A phenylalanine on a loop, next to a helical patch of valine, methionine and leucine, marked the binding site on the target, an anti-sigma factor antagonist from Armatimonadota. The starting design was a helical minibinder of 67 residues. All structures and binding effects described here were computed, and none was measured in an experiment.

Target sequence: MTSAGGAGVEFTVERINSVVLVVIKGDRLDANNSNIFKRAMEPVLAGSAQAVIDLGAVRFMDSSGLGALLSCLRRMNAAGGALRLAALQRPVRAVMEMVRMHRVFDIYDTRDAALSDAEKAGAA

Starting binder: NSDDDEEDFFRFFDLAAELLQAYLEDGRISPAELKRKLKKALKDLPGASKYVSDKDIDEFVEYFANN

Here is the predicted structure of the unmutated complex.
């Protein structure tokens, strides 16, 4: 079975040069799936200095989802890398900006913009 | 301490996310009502004020009202 089944949120992983691209396919990142997502990301983010998470399918995110993204960010920063978020839908982006999370995360309108910057940073 | 404040922040985030979703999907409350409800949520969760201000709420609601 695929790695994204069961109680977790579905996502795909692609490695593009030195960047890992994670595309969330589920429409929610919330208390029902965020702990599983967070744990699934541990091996996915390991070994890459640059990560992009595309949230284009996510219609709703609560504090559990935010916590999972913060955990990913802390993990990437601790490894000397960087995490970029892309394609946030309007409601998700709006709440994050109201609580100043755009000062914490590097947020991009599109995955292509995030990948472009991540590939530049990864090209050492 | 920061543990109580952080808990209030996450609860505020949850309330804001649900309220905004209902506002956008329902469209039955005005920008003024959205602002009032968000500010009441902040008052009910005082530890969140270290992370979110009334001004942040004002700017957020004005952005939606103008876009």
């Amino acid at each position: 079975m695929t790695s994204a089944g069961g109680a977790g949120v579905e996502f795909t992983v692609e490695r593009i040069n030195s960047v890992v691209l994670v595309v969330i396919k589920g429409d929610r990142l919330d208390a029902n799936n965020s702990n599983i997502f967070k744990r699934a990301m541990e091996p996915v983010l390991a070994g890459s200095a640059q990560a992009v998470i595309d949230l284009g399918a996510v219609r709703f995110m609560d504090s559990s989802g935010l916590g999972a993204l913060l955990s990913c960010l802390r993990r990437m920063n601790a490894a000397g890398g960087a995490l970029r978020l892309a394609a946030l839908q309007r409601p998700v982006r709006a709440v994050m900006e109201m609580v100043r999370m755009h000062r914490v995360f590097d947020i991009y309108d599109t995955r292509d913009a995030a990948l472009s910057d991540a590939e530049k940073a990864g090209a050492a | 301490n920061s543990d109580d404040d952080e808990e209030d922040f996450f609860r505020f985030f949850d309330l804001a996310a649900e309220l905004l979703q209902a506002y956008l999907e329902d469209g039955r409350i005005s920008p003024a009502e959205l602002k009032r409800k968000l500010k009441k949520a902040l008052k009910d969760l005082p530890g969140a004020s270290k992370y979110v201000s009334d001004k942040d709420i004002d700017e957020f609601v004005e952005y939606f009202a103008n876009n």

That loop residue, target Phe60, lay against Ala17, Glu18 and Gln21 on the binder's first helix. From the same helix, Phe13 reached between the target's Met61 to Leu66 stretch and its Val95, Met96 and Val99. The binder's fourth helix, which had a Phe60 of its own, ran along the target from Arg90 to Arg100. Each candidate was made from the best design so far, the incumbent, and compared with it.

The first candidate carried D3E and F64Y. Binder Asp3 had no lasting contact with the target, while Phe64, on the fourth helix, rested on target Arg90 and Ala94. Computed binding went up, and both mutations were kept. Tyr64 preserved the packing and added a hydrogen bond to target Glu97. Since Glu3 still made no contact, the new hydroxyl was the likelier cause, though it was not tested alone.

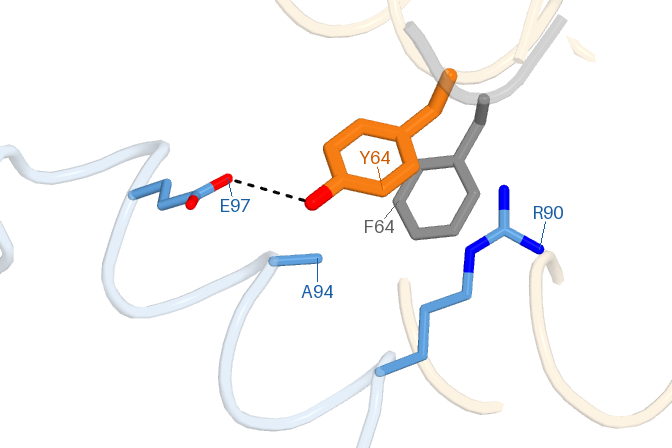
F64Y beside target Arg90, Ala94 and Glu97, with the old side chain in gray, the new in orange and the target residues in blue. Only one of the repeated predictions is pictured each time, with dashes for its possible hydrogen bonds; only those that persist from model to model count as bonds in the text.

Next came D14L, A17D and Q21V in the first helix. Binder Asp14 had hydrogen-bonded to the side chain and backbone of target Ser63, Ala17 had sat against target Phe60, and Gln21 had only grazed that loop. The set was predicted to be strongly deleterious and was dropped. No reliable bound arrangement emerged. Losing the hydrogen bonds and pressing a carboxylate against an aromatic ring were both plausible causes.

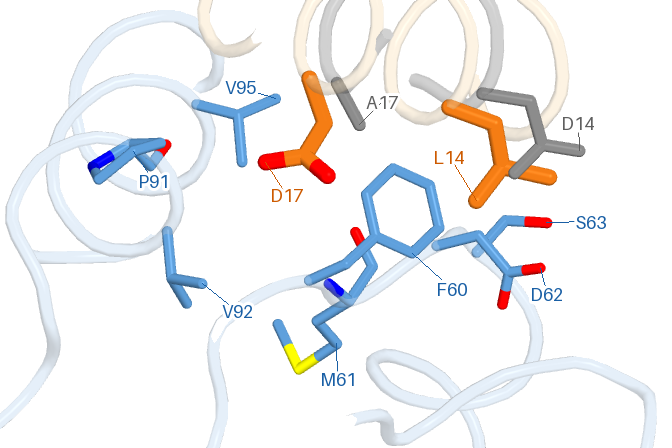
A17D and D14L, laid onto the incumbent's pose near target Phe60, Asp62, Ser63 and Val95.

E18Q and L24I altered a binder glutamate lying on target Phe60 and a leucine lying on target Arg90 and Pro91. Computed binding hardly moved, so the incumbent stayed. Both replacements kept the same partners, although binder Tyr64 lost its hydrogen bond. These positions apparently tolerated side chains of similar size.

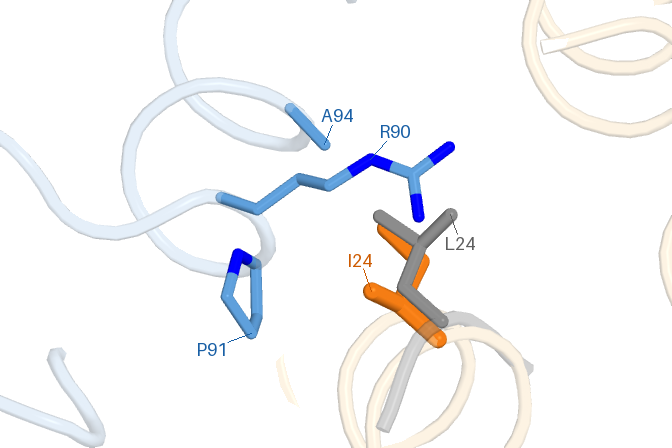
L24I next to target Arg90, Pro91 and Ala94.

The following candidate combined F9M with Q21F. Binder Phe9 had packed against target Leu66 and Val99, whereas Gln21 had scarcely reached target Arg59, Phe60 and Pro91. This pair was predicted to be beneficial and entered the incumbent. Met9 kept the old partners, Phe21 settled onto the residues that glutamine had skimmed, and binder Phe10 gained target Leu66 and Leu70. A broad ring suits a surface of phenylalanine and proline, so fuller packing may have helped, but neither mutation could claim the gain alone.

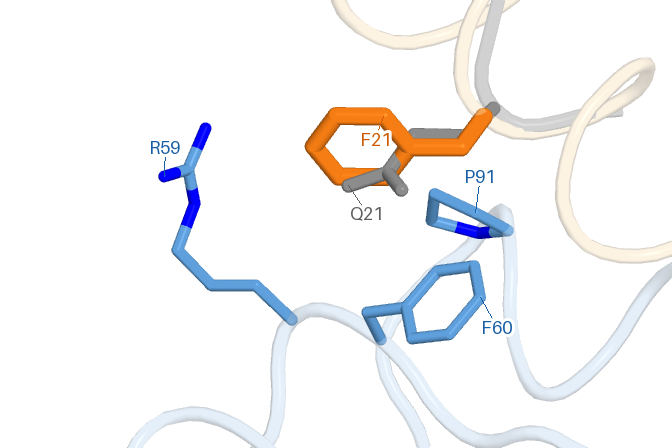
Q21F with target Arg59, Phe60 and Pro91.

L20V, L38I and V52A all bordered target Met98. Binder Leu20 had covered it along with target Ala94 and Val95, Leu38 had met it from the second helix, and Val52 had brushed it from a loop. Computed binding went down sharply, and none was retained. Val20 reached only Val95, while Ile38 and Ala52 touched what their predecessors had. The backbone of binder Tyr51 also lost a hydrogen bond to target Arg100. Shorter or differently branched side chains probably left this nonpolar patch less well covered.

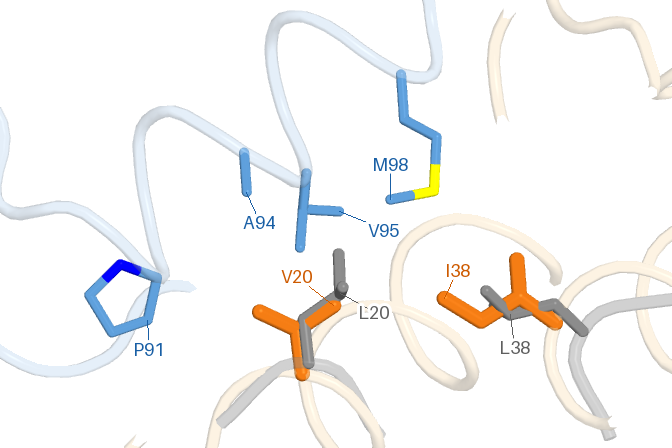
L20V and L38I around target Ala94, Val95 and Met98.

F10L and F12I exchanged two first-helix rings for aliphatic groups. Binder Phe10 had contacted target Ser63, Leu66 and Leu70, and Phe12 had contacted target Met98 and Val99. The pair was predicted to be severely deleterious, leaving the incumbent in place. The binder could not be placed on the target with confidence. Hydrophobicity alone seemed insufficient, and the bulk or flat shape of at least one ring may have mattered.

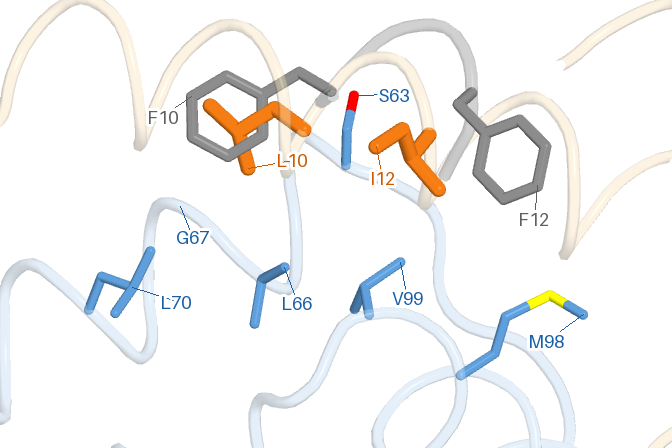
F10L and F12I with target Ser63, Leu66, Leu70, Met98 and Val99.

Another candidate paired F21E with E25Y. Binder Phe21 had lain across target Arg59, Phe60 and Pro91, while Glu25 had formed a salt bridge with that arginine and touched the proline. Computed binding went down, and the pair was discarded. Glu21 kept only target Phe60. Tyr25 leaned on Arg59 and Pro91 and hydrogen-bonded to target Gln89, which apparently did not repay the combined loss of ring and salt bridge.

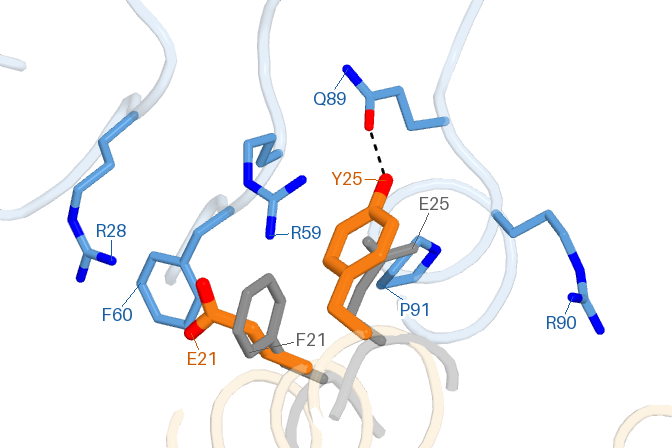
F21E and E25Y among target Arg59, Phe60, Gln89 and Pro91.

On the fourth helix, D56L and Y64E replaced an aspartate paired with target Arg100 and a tyrosine resting on target Arg90 and Ala94. The predicted effect was neutral, and the incumbent stood. Leu56 packed against target Met98, and Glu64 formed a salt bridge with Arg90. One position had traded a charge pair for packing and the other had done the reverse, so the effects may have cancelled.

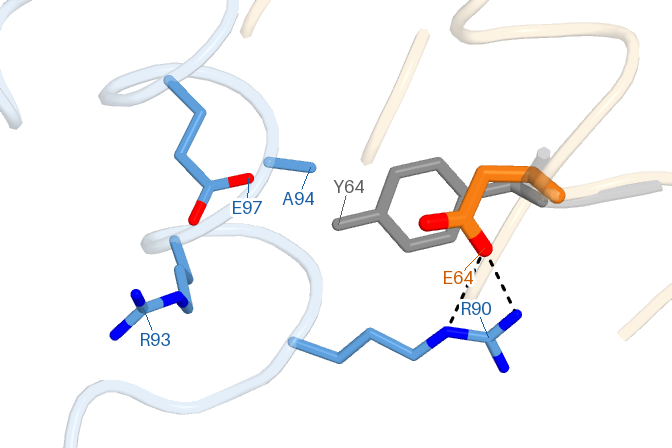
Y64E near target Arg90, Arg93, Ala94 and Glu97.

N1S, R36E and F60T came together. Binder Asn1 and Arg36 had no persistent target partners, and the binder's own Phe60 had lain on target Glu97 and Met98. Computed binding went up, making this candidate the incumbent. Thr60 touched target Ala94 and Met98, and binder Val52 closed onto Met98, while Ser1 and Glu36 stayed out of contact. A smaller side chain may have let the helix sit more comfortably, but the contacts gave no clear explanation, and the other two mutations could have contributed.

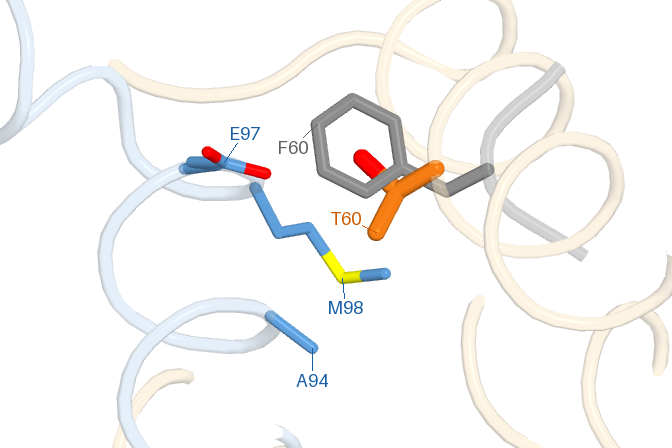
Binder F60T beside target Ala94, Glu97 and Met98.

F21N and E25A removed the binder ring on target Arg59, Phe60 and Pro91, together with the neighbouring salt bridge to Arg59. They were predicted to be neutral and were not adopted. Asn21 still packed against target Phe60 and hydrogen-bonded to the backbone of Arg59, while Ala25 only skimmed Pro91. The new polar contact may have made up for what was removed.

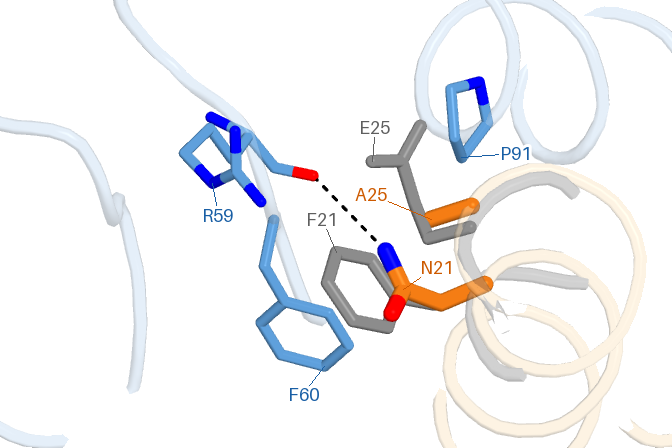
F21N and E25A with target Arg59, Phe60 and Pro91.

The next mutations were F13E, L20E and E25K. Binder Phe13 had filled the space bounded by target Met61, Leu66, Val95 and their neighbours, Leu20 had covered target Ala94, Val95 and Met98, and Glu25 had paired with target Arg59. Computed binding went down steeply, and the incumbent was retained. No trustworthy complex was obtained. Burying carboxylates among nonpolar groups strips them of water without supplying partners, which was the likely problem, and Lys25 may also have repelled the arginine.

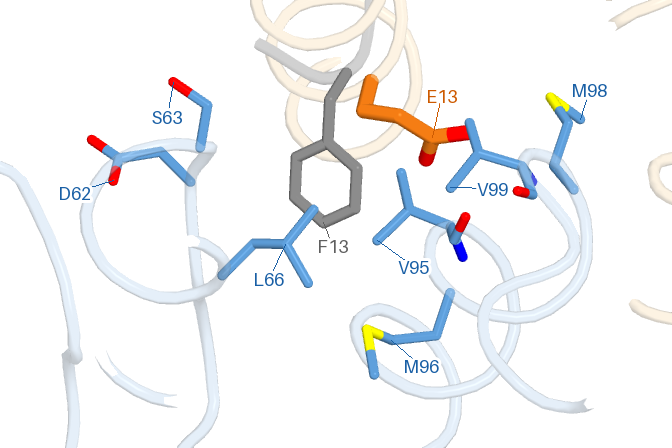
F13E, laid onto the incumbent's pose among target Ser63, Leu66, Val95, Met96 and Val99.

R11K and P46S changed residues in the binder's first and third helices, neither in regular contact with the target. Computed binding stayed about level, and neither was carried forward. Lys11 and Ser46 were equally disengaged, which probably accounted for the result.

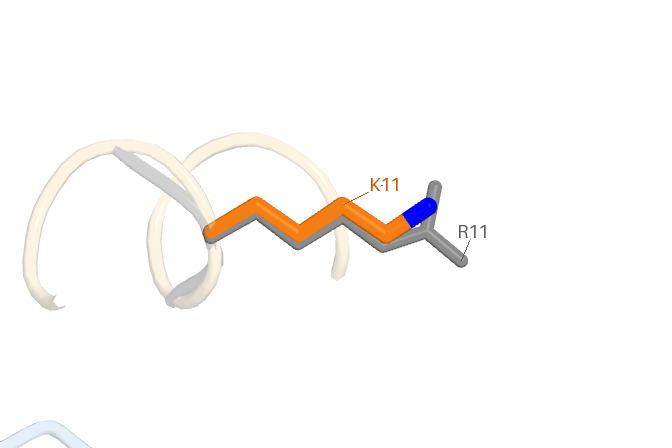
R11K, with no target residue near enough to be drawn.

F10L was then combined with F13H. Binder Phe10 had lain on target Ser63, Leu66 and Leu70, and Phe13 had bridged the target's Met61 loop and Val95 helix. The combination was predicted to be deleterious and was set aside. Leu10 only grazed Ser63. His13 kept target Asp62, Ser63, Leu66 and Val99 but lost Met61, Val95 and Met96. A smaller, more polar ring probably filled this space poorly, though the thinner packing at position 10 could have shared the blame.

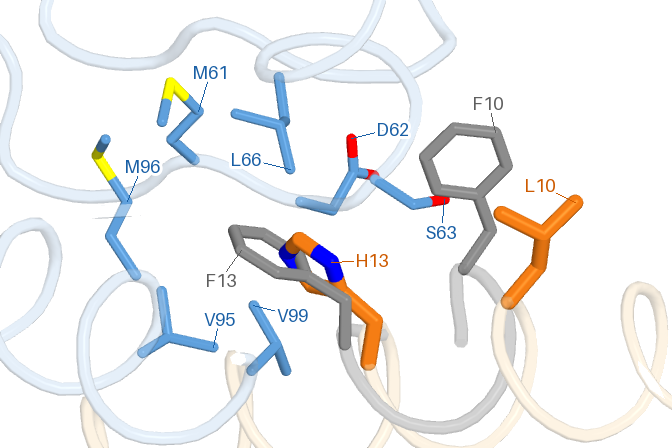
F13H and F10L facing target Met61, Ser63, Leu66, Val95 and Val99.

F21Q and Y64V involved two binder helices. Phe21 had covered target Arg59, Phe60 and Pro91, and Tyr64 had rested on target Arg90 and Ala94 while hydrogen-bonding to Glu97. Computed binding went down by a wide margin, so both rings stayed. Gln21 held only target Phe60, Val64 made just glancing contact, and binder Glu25 lost its salt bridge and its packing. Loosening two parts of the interface with nothing gained in return was the probable cause.

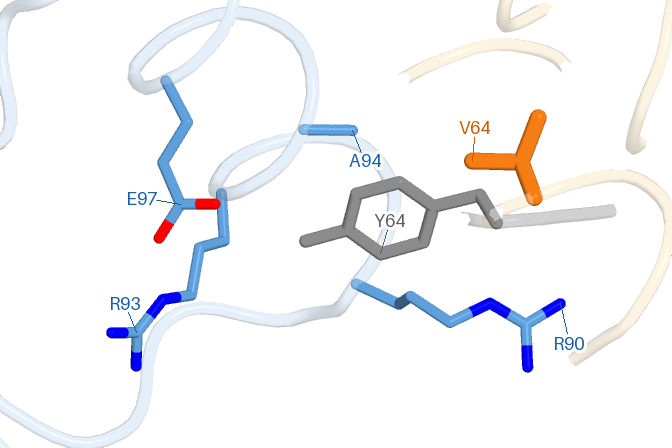
Y64V alongside target Arg90, Ala94 and Glu97.

A16S, F21G and L24K all fell on the first helix. Binder Ala16 had lightly touched target Val95 and Met98, Phe21 had spanned target Arg59, Phe60 and Pro91, and Leu24 had met target Arg90 and Pro91. Predicted to be highly deleterious, the candidate was rejected. Ser16 behaved much like alanine, but Gly21 made no stable contact and Lys24 scarcely reached Pro91. Uncovering the proline probably hurt, and glycine may also have destabilized the helix.

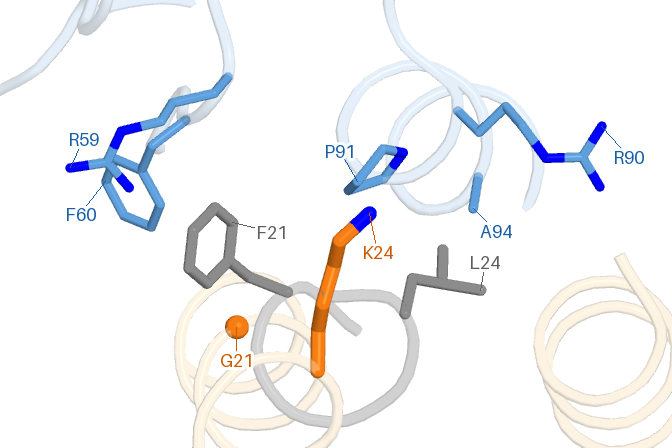
F21G and L24K near target Arg59, Phe60, Arg90 and Pro91.

M9I, A17N and F21N followed. Binder Met9 by now only brushed target Leu66 and Val99, Ala17 fitted against target Phe60 and Val95, and Phe21 lay on target Arg59, Phe60 and Pro91. Computed binding went down, and the incumbent remained. Ile9 made only faint contact. Asn17 hydrogen-bonded to the backbone of target Met61 but left Phe60, and Asn21 merely skimmed the target, without its earlier hydrogen bond. The larger residue at position 17 may have nudged the helix off the loop.

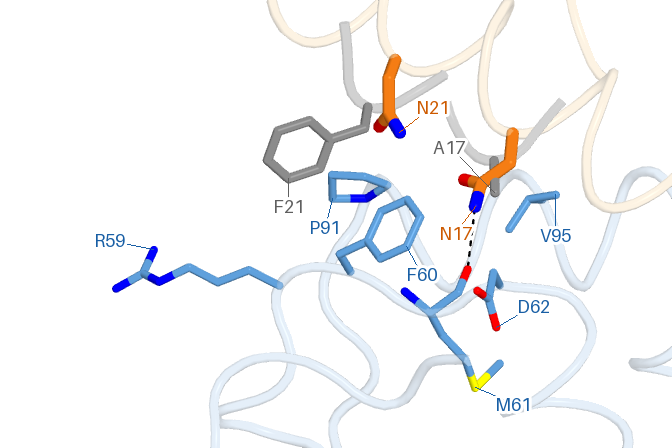
A17N and F21N by target Arg59, Phe60, Met61 and Val95.

A further candidate joined M9F to F21N, replacing the binder methionine loosely touching target Leu66 and Val99 and the ring on target Arg59, Phe60 and Pro91. The pair was predicted to be neutral and was not taken up. Phe9 packed against Leu66 and Val99, although binder Phe10 lost target Leu66 and Leu70. Asn21 hydrogen-bonded to the backbone of Arg59 and lay on Phe60 and Pro91, again suggesting that asparagine could stand in for the ring when that bond formed.

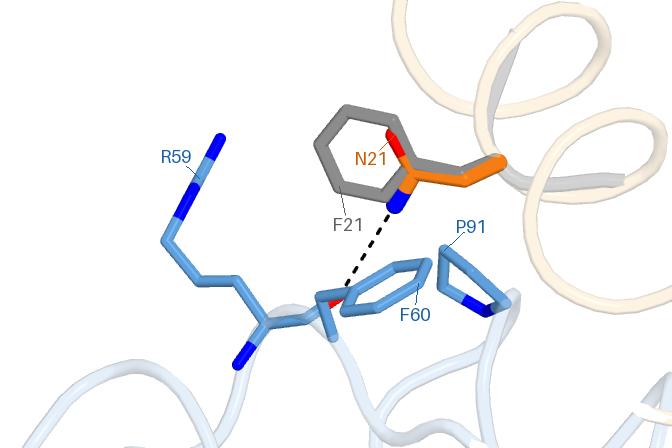
F21N against target Arg59, Phe60 and Pro91.

The best design overall carried D3E, F64Y, F9M, Q21F, N1S, R36E and F60T. Its computed binding was far better than that of the starting design, and its interface was predicted with confidence.

Final binder: SSEDDEEDMFRFFDLAAELLFAYLEDGRISPAELKEKLKKALKDLPGASKYVSDKDIDETVEYYANN

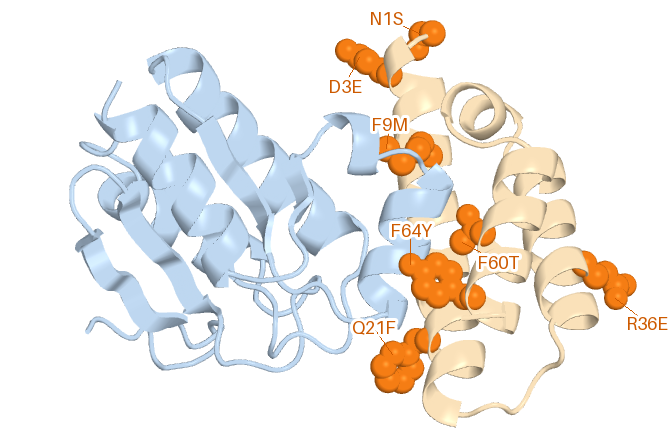
The whole final complex, with the target in pale blue, the binder in pale orange and side chains that differ from the start as orange spheres.

Against this target, the predictions favored a broad nonpolar face on the binder's first helix. Phe13 sat at its centre, flanked by the rings of Phe10 and Phe12, with a small Ala17 against target Phe60, Leu20 over target Val95 and Met98, and Leu24 on target Pro91. Binder Leu38, Val52 and Thr60 completed the cover of Met98. Because mutations came in groups, these individual preferences remained inferences.

Around that face, the predictions favored side chains with a definite partner. Binder Asp14 hydrogen-bonded to target Ser63, and position 21 took either phenylalanine or an asparagine able to reach the backbone of target Arg59. Binder Tyr64 combined packing with a hydrogen bond, though a glutamate paired with target Arg90 was tolerated alongside D56L. The salt bridges from binder Glu25 and Asp56 appeared replaceable when other contacts formed. The models argued against putting charged or polar groups into the nonpolar face, shrinking its rings and leucines, crowding position 17, and removing contacts at the rim without supplying new ones.